# Nanobody mutations against a Tox-MPTase3 domain-containing protein

The target was a bacterial Tox-MPTase3 domain-containing protein.

Target sequence: MKMSKTDIRKYPKLAYYVKVNLPQVVHVPAIVQALKKIANLNDVKLRDALIWGKGPQIKVTYLVDAYGEFSPNQQSNELRIDTSLVTDFEKGRGKRMARAGNVYLVGITLLHELTHWGDDQNGIDRPGEEGEEFEKLVYGKLLY

Starting nanobody, numbered sequentially rather than by an antibody scheme: EVQLVESGGGLVQAGGSLRLSCVASGIIVSESTLAWYRQPPGNERDWVATIDDEGTSYADSVKGRFTVSRDNAKNTLYLQMNSLEPEDTATYYCWDFDRDIWGQGTLVTVSS

The two are predicted to dock like this:
Amino acid sequence: MKMSKTDIRKYPKLAYYVKVNLPQVVHVPAIVQALKKIANLNDVKLRDALIWGKGPQIKVTYLVDAYGEFSPNQQSNELRIDTSLVTDFEKGRGKRMARAGNVYLVGITLLHELTHWGDDQNGIDRPGEEGEEFEKLVYGKLLY
Amino acid sequence: EVQLVESGGGLVQAGGSLRLSCVASGIIVSESTLAWYRQPPGNERDWVATIDDEGTSYADSVKGRFTVSRDNAKNTLYLQMNSLEPEDTATYYCWDFDRDIWGQGTLVTVSS
């Protein structure tokens, strides 16, 4: 995943999380298995998606009634995340209780949108369903 | 070892100015992504400004009043604070993006 220099400067804690922490999910079998199953990502594509400076661009922007967004066909290499969610994360907020313990909503949201990106890379996208399947499989419930 | 040391905090009257310094060792300031944060008494730590090799960004609450800059020869990051308000009262920290390292902070108190 990658971010514009402007977004890195405005959301430096998120940028650090995406650079350093989010790629570590390749060592979490439950997440890897779910991403392979739901998003049809092989090991190479998954690693390339998560490496800082490769894969999809994260864009922090205002979203109406959504934490994250993905658009197939146009902007198909962009994962959008809501500004208020990121601002809460920058303040140390946005933890949720899940099956595997405490998780950050920004991480859940980005991995959710990555399922749509993964399916689009294979010529398939099922808006809203893949991300919900991923959250239920890994966290045991949908997280708000 | 990387170290960041803030200084220049103090008591200032509203409308006044103050310049904070963050002296770095173990990193090259001109090649780093560095940020200023502040923590008001009894509140969470808030982002203030970030500088990198291509530009700067500021929180809306400080735009036009605060300026981040650096002196590469002194390996030092600066925060110039103008038109200070009582709401700017906080402990100010510098932060290194690449290493997730904080300075010790310097207290700024703005009296009305």
């Amino acid at each position: 995943m990658k971010m514009s220099k402007t977004d890195i400067r405005k959301y430096p804690k998120l940028a650090y999380y995406v650079k350093v922490n989010l790629p570590q999910v390749v060592h979490v079998p439950a997440i890897v298995q779910a991403l392979k199953k739901i998003a049809n990502l092989n090991d190479v594509k998954l690693r390339d998606a998560l490496i800082w400076g490769k894969g999809p661009q994260i864009k922090v922007t205002y979203l109406v009634d959504a934490y994250g967004e993905f658009s197939p066909n146009q902007q198909s290499n962009e994962l959008r995340i809501d500004t208020s969610l990121v601002t809460d994360f920058e303040k140390g907020r946005g933890k949720r209780m899940a099956r595997a313990g405490n998780v950050y909503l920004v991480g859940i949201t980005l991995l959710h949108e990555l399922t749509h990106w993964g399916d689009d890379q294979n010529g398939i996208d099922r808006p809203g369903e893949e991300g919900e399947e991923f959250e239920k499989l890994v966290y045991g419930k949908l997280l708000y | 070892e990387v170290q960041l040391v803030e200084s220049g905090g103090g008591l200032v009257q509203a409308g006044g100015s103050l310049r904070l310094s963050c002296v770095a060792s173990g990193i090259i300031v001109s090649e780093s992504t560095l940020a200023w944060y502040r923590q008001p008494p009894g509140n969470e730590r808030d982002w203030v400004a970030t500088i990198d090799d291509e530009g700067t960004s500021y929180a809306d609450s400080v735009k036009g009043r605060f300026t981040v800059s650096r002196d590469n020869a002194k390996n030092t990051l600066y925060l110039q604070m103008n038109s200070l308000e009582p709401e700017d009262t906080a402990t100010y920290y510098c932060w290194d993006f690449d290493r997730d390292i904080w300075g010790q902070g310097t207290l700024v108190t703005v009296s009305s």

All structures and outcomes here came from computational prediction, and none was confirmed by experiment.

## Trial 1: Asp52Met+Ser57Asp+Trp95Leu+Asp98Gln

Asp52Met+Ser57Asp+Trp95Leu+Asp98Gln was predicted to bind far worse than the starting design, which remained the incumbent. In the binder's CDR2, Asp52 had formed a salt bridge and Ser57 a hydrogen bond with target Arg9. In CDR3, Trp95 had rested against target Pro12, Lys13 and Tyr16, and Asp98 had paired with target Lys19. The variant could not be placed reliably, perhaps because it gave up two salt bridges and a large ring.

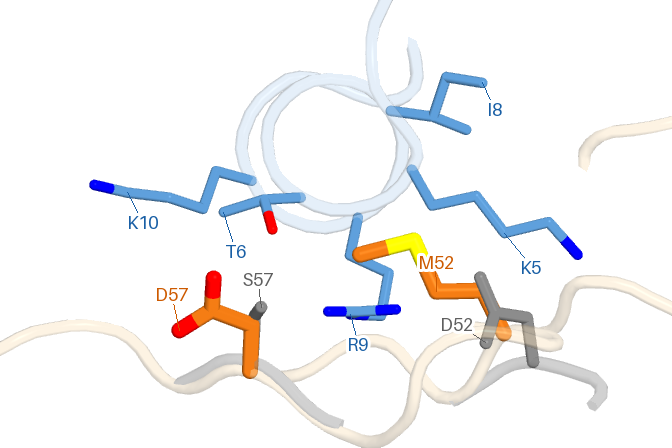
Asp52Met and Ser57Asp overlaid on the incumbent's pose, with old side chains gray, new ones orange, and target Lys5, Thr6, Ile8, Arg9 and Lys10 blue. Here and below, any dashes link polar atoms that lie close in one sampled model; a bond that most other predictions lack is treated as absent in the text.

## Trial 2: Asp52Trp+Glu54Trp+Ser57Trp+Trp95Leu

Predicted binding was also far worse with Asp52Trp+Glu54Trp+Ser57Trp+Trp95Leu. Three tryptophans replaced polar CDR2 residues that had engaged target Lys5 and Arg9, while CDR3 lost its own tryptophan. No dependable pose emerged, but bulky rings probably suited this basic patch less well than carboxylates.

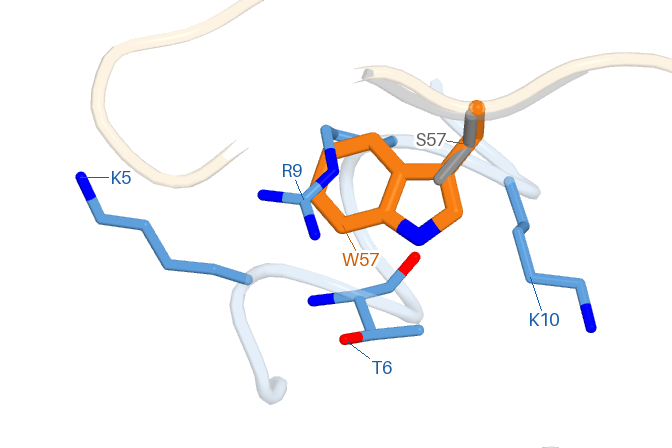
Ser57Trp overlaid on the incumbent's pose, near target Lys5, Thr6, Arg9 and Lys10.

## Trial 3: Asp52Trp+Asp53Glu

The Asp52Trp+Asp53Glu variant was predicted to bind far worse, and its placement was uncertain. The two binder aspartates had paired with target Arg9 and Lys5, respectively. Since glutamate kept the charge, the tryptophan was the likelier cause, though neither mutation was tested alone.

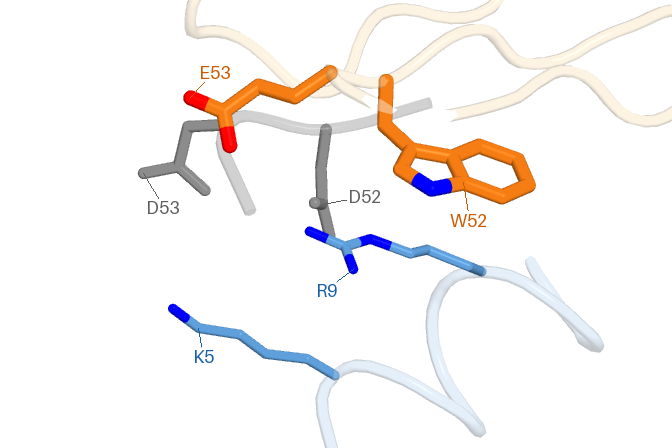
Asp52Trp and Asp53Glu with target Lys5 and Arg9.

## Trial 4: Asp52Gln+Glu54Trp+Phe97Tyr+Asp100Phe

With Asp52Gln+Glu54Trp+Phe97Tyr+Asp100Phe, the nanobody was expected to bind far worse. The mutations removed acidic partners of target Arg9, Lys5 and Lys13, and added a hydroxyl to the CDR3 ring lying against target Ala15, Tyr16 and Lys19. Lost charge pairing was a plausible cause, but there was no trustworthy pose to check.

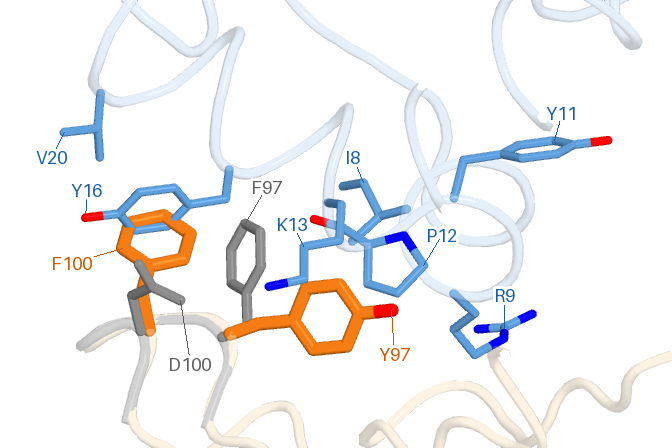
Phe97Tyr and Asp100Phe overlaid on the incumbent's pose, near target Pro12, Lys13, Tyr16 and Val20.

## Trial 5: Ile28Leu+Thr33Ile

Ile28Leu+Thr33Ile was predicted to bind better and became the incumbent. Neither CDR1 position had made a consistent contact, and binder Leu28 still made none. Binder Ile33 just reached target Ile8, possibly extending the hydrophobic edge of the interface, although so light a contact hardly explained the gain.

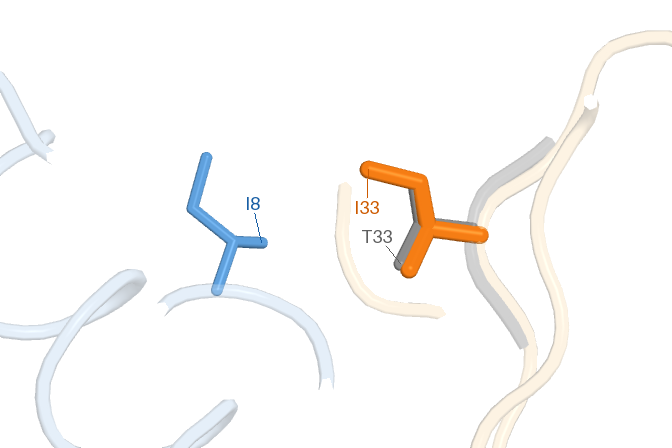
Thr33Ile with target Ile8.

## Trial 6: Thr50Ile+Asp53Asn

Thr50Ile+Asp53Asn left predicted binding about the same and was not kept. In CDR2, Thr50 had hydrogen-bonded to the backbone of target Arg9, whereas isoleucine simply lay against target Arg9 and Pro12. Binder Asn53 only grazed target Lys5, where aspartate had made a salt bridge. The nanobody shifted, gaining salt bridges to target Lys13 and Arg9 and losing one to target Arg93, so gains and losses may have cancelled.

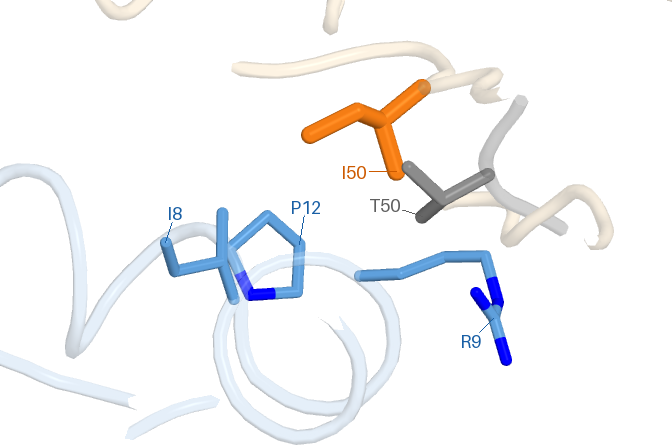
Thr50Ile with target Ile8, Arg9 and Pro12.

## Trial 7: Thr50Val+Asp53Gly+Gly55Glu+Asp98Glu

Modelled binding was far worse for Thr50Val+Asp53Gly+Gly55Glu+Asp98Glu. CDR2 lost the groups bonded to the target's Arg9 backbone and Lys5 side chain, and the CDR3 acid facing target Lys19 grew longer. Replacing binder Gly55, which had skimmed target Arg9, may also have strained the loop. The resulting pose was too uncertain to interpret.

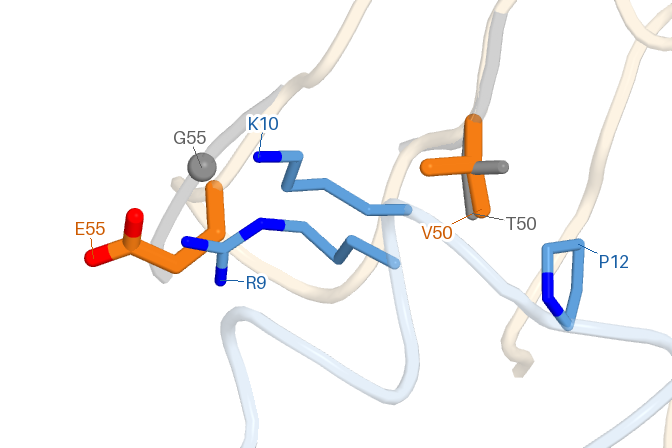
Thr50Val and Gly55Glu overlaid on the incumbent's pose, near target Arg9, Lys10 and Pro12.

## Trial 8: Thr50Ile+Asp100Ala

The Thr50Ile+Asp100Ala variant was predicted to bind better and was carried forward. Binder Ile50 stayed against target Arg9 without threonine's hydrogen bond. In CDR3, Asp100 had paired with target Lys13 and leaned on target Tyr16, while alanine merely brushed target Lys19.

The pose shifted: framework Asp46 now paired with target Lys13, binder Ile33 settled against target Ile8, and framework Glu44 lost its salt bridge to target Arg93. The same changes had brought no net gain in trial 6, which suggested that trimming binder Asp100, keeping Asp53, or both made the difference.

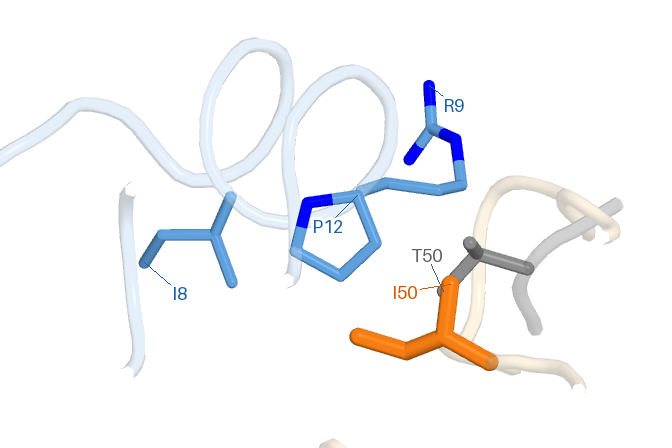
Thr50Ile beside target Ile8, Arg9 and Pro12.

## Trial 9: Asp53Asn+Thr56Tyr

With Asp53Asn+Thr56Tyr, predicted binding was essentially unchanged, and the incumbent stayed. Binder position 53 traded its salt bridge to target Lys5 for a hydrogen bond, and position 56 touched target Arg9 only lightly, before and after. Binder Ile33 gained contact with target Lys5, perhaps offsetting the loss of the salt bridge between binder Glu54 and target Arg9.

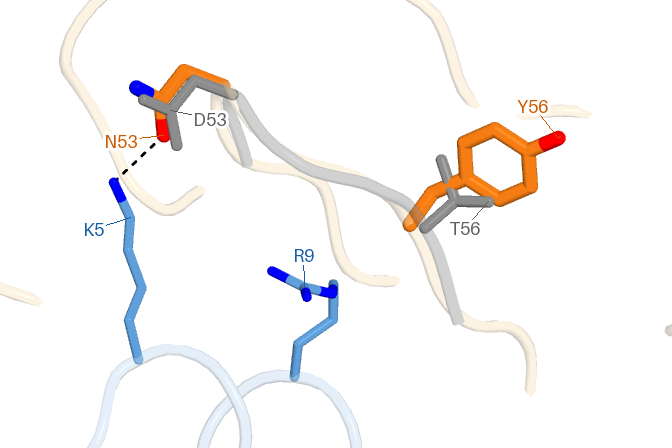
Asp53Asn and Thr56Tyr with target Lys5 and Arg9.

## Trial 10: Phe97Met+Asp98Tyr

Phe97Met+Asp98Tyr was expected to bind far worse and gave no reliable pose. In the incumbent, binder Phe97 sat among target Ile8, Ala15, Lys19 and Trp52, and both mutated CDR3 positions had hydrogen-bonded to target Lys19 through their backbones. Flexible methionine may have filled that site less well than a flat ring.

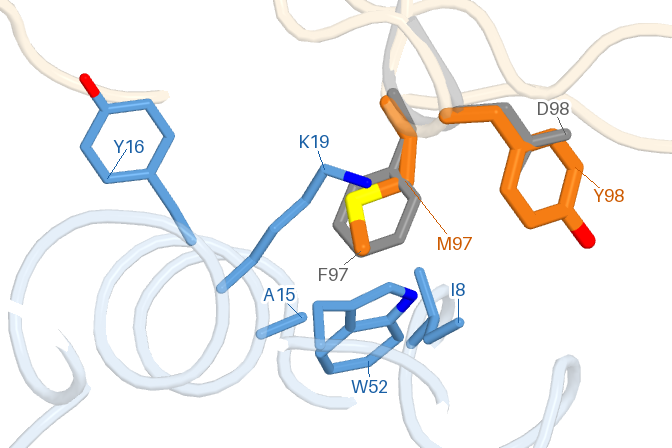
Phe97Met and Asp98Tyr overlaid on the incumbent's pose, near target Ile8, Ala15, Tyr16, Lys19 and Trp52.

## Trial 11: Glu54Thr+Asp98Tyr

Predicted binding was far worse with Glu54Thr+Asp98Tyr, and the complex was poorly defined. Binder Glu54 had formed a salt bridge with target Arg9. Binder Asp98 had bonded to target Lys19 through its backbone, but its side chain might still have shaped the loop or complemented the positive surface.

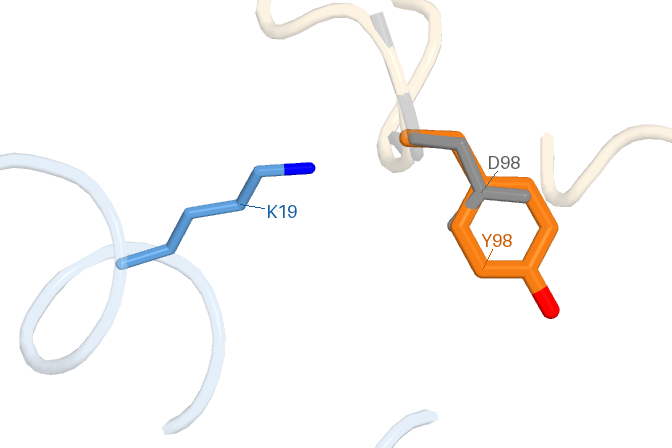
Asp98Tyr with target Lys19.

## Trial 12: Ala35Ile+Ile50Tyr+Asp53Asn+Thr56Tyr

With Ala35Ile+Ile50Tyr+Asp53Asn+Thr56Tyr, the nanobody was predicted to bind better and replaced the incumbent. Where binder Ile50 had met only target Arg9, tyrosine spread across target Ile8, Arg9 and Pro12. In CDR1, Ile35 made a faint new contact with target Pro12. Binder Asn53 hydrogen-bonded to target Lys5 in place of the salt bridge, and binder Tyr56 stayed peripheral.

Those last two mutations had been neutral in trial 9, pointing to binder positions 50 and 35. The ring's broad coverage plausibly outweighed the packing that binder Ile33 and Asp52 lost on target Ile8 and Arg9.

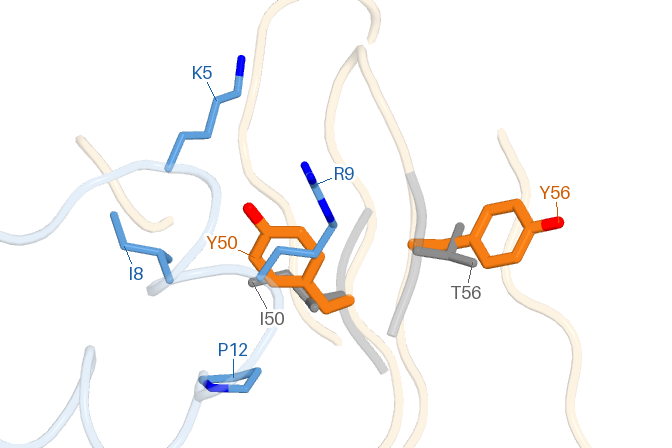
Ile50Tyr and Thr56Tyr with target Lys5, Ile8, Arg9 and Pro12.

## Trial 13: Ile33Glu+Asn53Gln

Ile33Glu+Asn53Gln was predicted to bind worse. Binder Glu33 turned a glancing contact with target Lys5 into a salt bridge, but the longer amide at binder position 53 lost its hydrogen bond to that lysine. The new ion pair may not have repaid that loss and the cost of stripping water from a carboxylate.

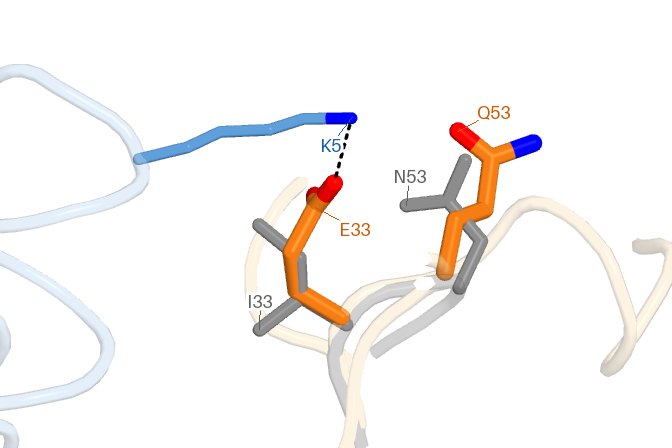
Ile33Glu and Asn53Gln with target Lys5.

## Trial 14: Ile35Phe+Tyr50Val+Tyr56Asp+Ser57Val

Modelled binding was worse for Ile35Phe+Tyr50Val+Tyr56Asp+Ser57Val. Binder Phe35 pressed more fully on target Pro12, but binder Val50 reached only target Arg9. Binder Val57 replaced a hydrogen bond to that arginine's backbone with nonpolar contact, and position 56 remained marginal. The lost ring and hydroxyl in contact with the target probably outweighed the added packing.

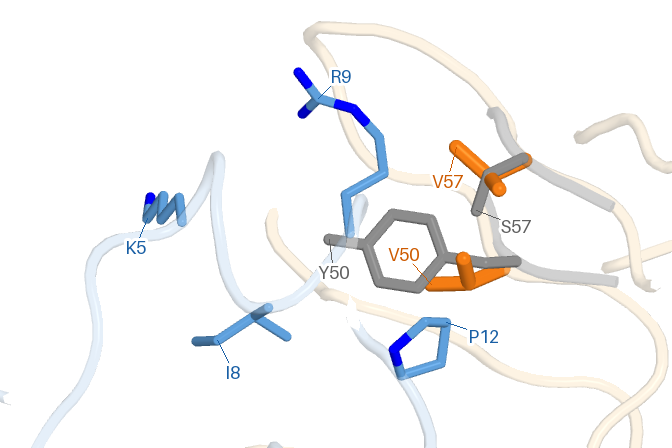
Tyr50Val and Ser57Val with target Lys5, Ile8, Arg9 and Pro12.

## Trial 15: Ile33Val+Tyr50Thr+Asn53Asp+Tyr56Thr

The Ile33Val+Tyr50Thr+Asn53Asp+Tyr56Thr variant was predicted to bind far worse. Restoring the starting CDR2 recovered binder Thr50's hydrogen bond to the target Arg9 backbone and binder Asp53's salt bridge to target Lys5, but binder Val33 fell out of steady contact. The nanobody moved, and framework Tyr37 regained target Lys13 while framework Asp46 and Trp47 lost it. The restored polar bonds apparently could not replace the tyrosine's coverage and the incumbent's pose.

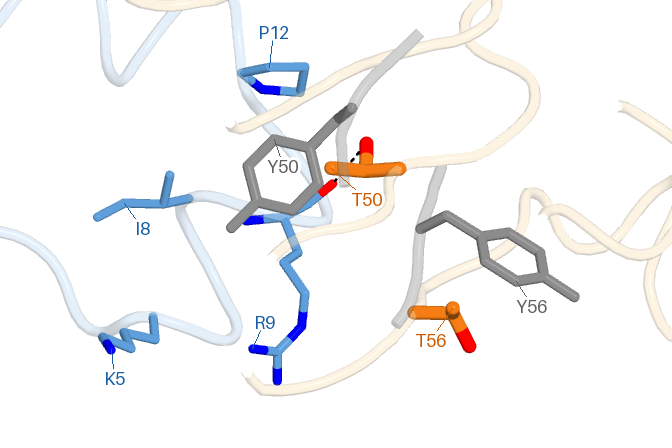
Tyr50Thr and Tyr56Thr with target Lys5, Ile8, Arg9 and Pro12.

## Trial 16: Ile35Ala+Tyr50Thr+Tyr56Ala+Arg99Asn

Ile35Ala+Tyr50Thr+Tyr56Ala+Arg99Asn was expected to bind far worse and could not be positioned with confidence. Binder Tyr56 and Arg99 had made little or no contact, so suspicion fell on the smaller side chains at binder positions 50 and 35, which had both faced target Pro12.

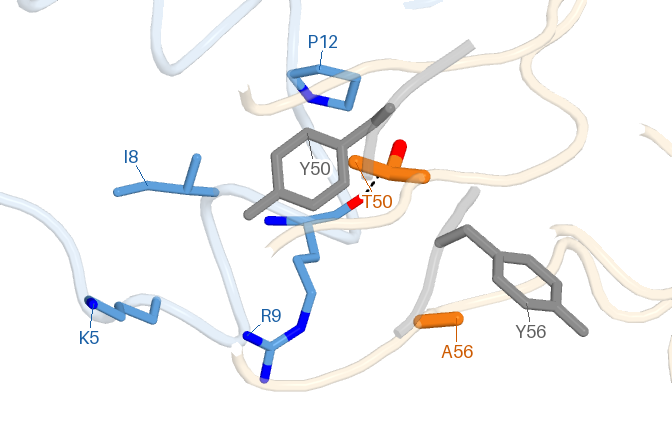
Tyr50Thr and Tyr56Ala with target Lys5, Ile8, Arg9 and Pro12.

## Trial 17: Phe97Leu+Asp98Asn

Predicted binding was far worse with Phe97Leu+Asp98Asn, and no credible pose was found. Though chemically modest, these CDR3 mutations removed the ring lodged among target Ile8, Ala15 and Trp52 and the negative charge near target Lys19. Either loss could have been responsible.

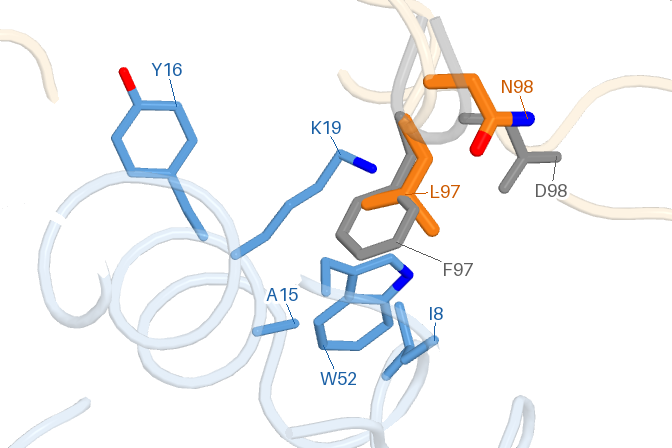
Phe97Leu and Asp98Asn overlaid on the incumbent's pose, near target Ile8, Ala15, Tyr16, Lys19 and Trp52.

## Ile28Leu+Thr33Ile+Ala35Ile+Thr50Tyr+Asp53Asn+Thr56Tyr+Asp100Ala

The best design came from trial 12 and built on trials 5 and 8. It was predicted to bind far better than the start, with a confidently modelled interface.

Final sequence: EVQLVESGGGLVQAGGSLRLSCVASGILVSESILIWYRQPPGNERDWVAYIDNEGYSYADSVKGRFTVSRDNAKNTLYLQMNSLEPEDTATYYCWDFDRAIWGQGTLVTVSS

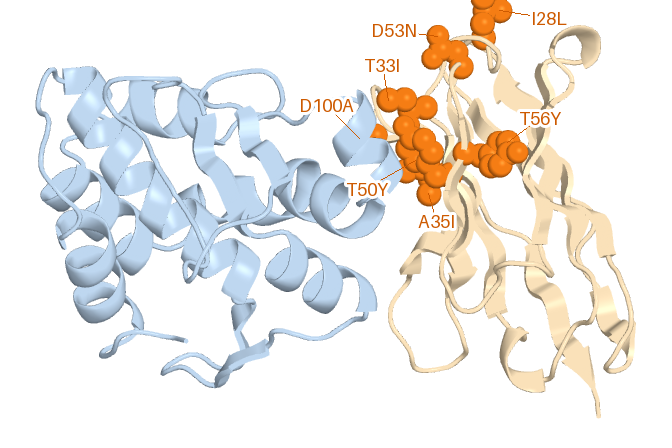
The final complex, with the target pale blue, the binder pale orange and side chains that differ from the start as orange spheres.

## What the predictions favored

The predictions favored aromatic side chains on the target's helical surface. Binder Tyr50 covered target Ile8, Arg9 and Pro12, and binder Phe97 sat among target Ile8, Ala15, Lys19 and Trp52. Binder Trp95 and Trp102 met target Tyr16, and framework Trp47 lay on target Pro12 and Lys13. Isoleucines at binder positions 33 and 35 and alanine at 100 accompanied gains, though none was tested alone.

Around this core, the target's basic residues were best matched by acids and small polar groups. Binder Asp52, Glu54 and Ser57 held target Arg9, binder Asn53 or Asp53 met target Lys5, framework Asp46 paired with target Lys13, and the CDR3 backbone bonded to target Lys19.

The predictions argued against shrinking binder Tyr50 or replacing binder Asp52, Glu54, Trp95, Phe97 or Asp98. Every variant that did so was predicted to bind worse, although each carried other mutations too.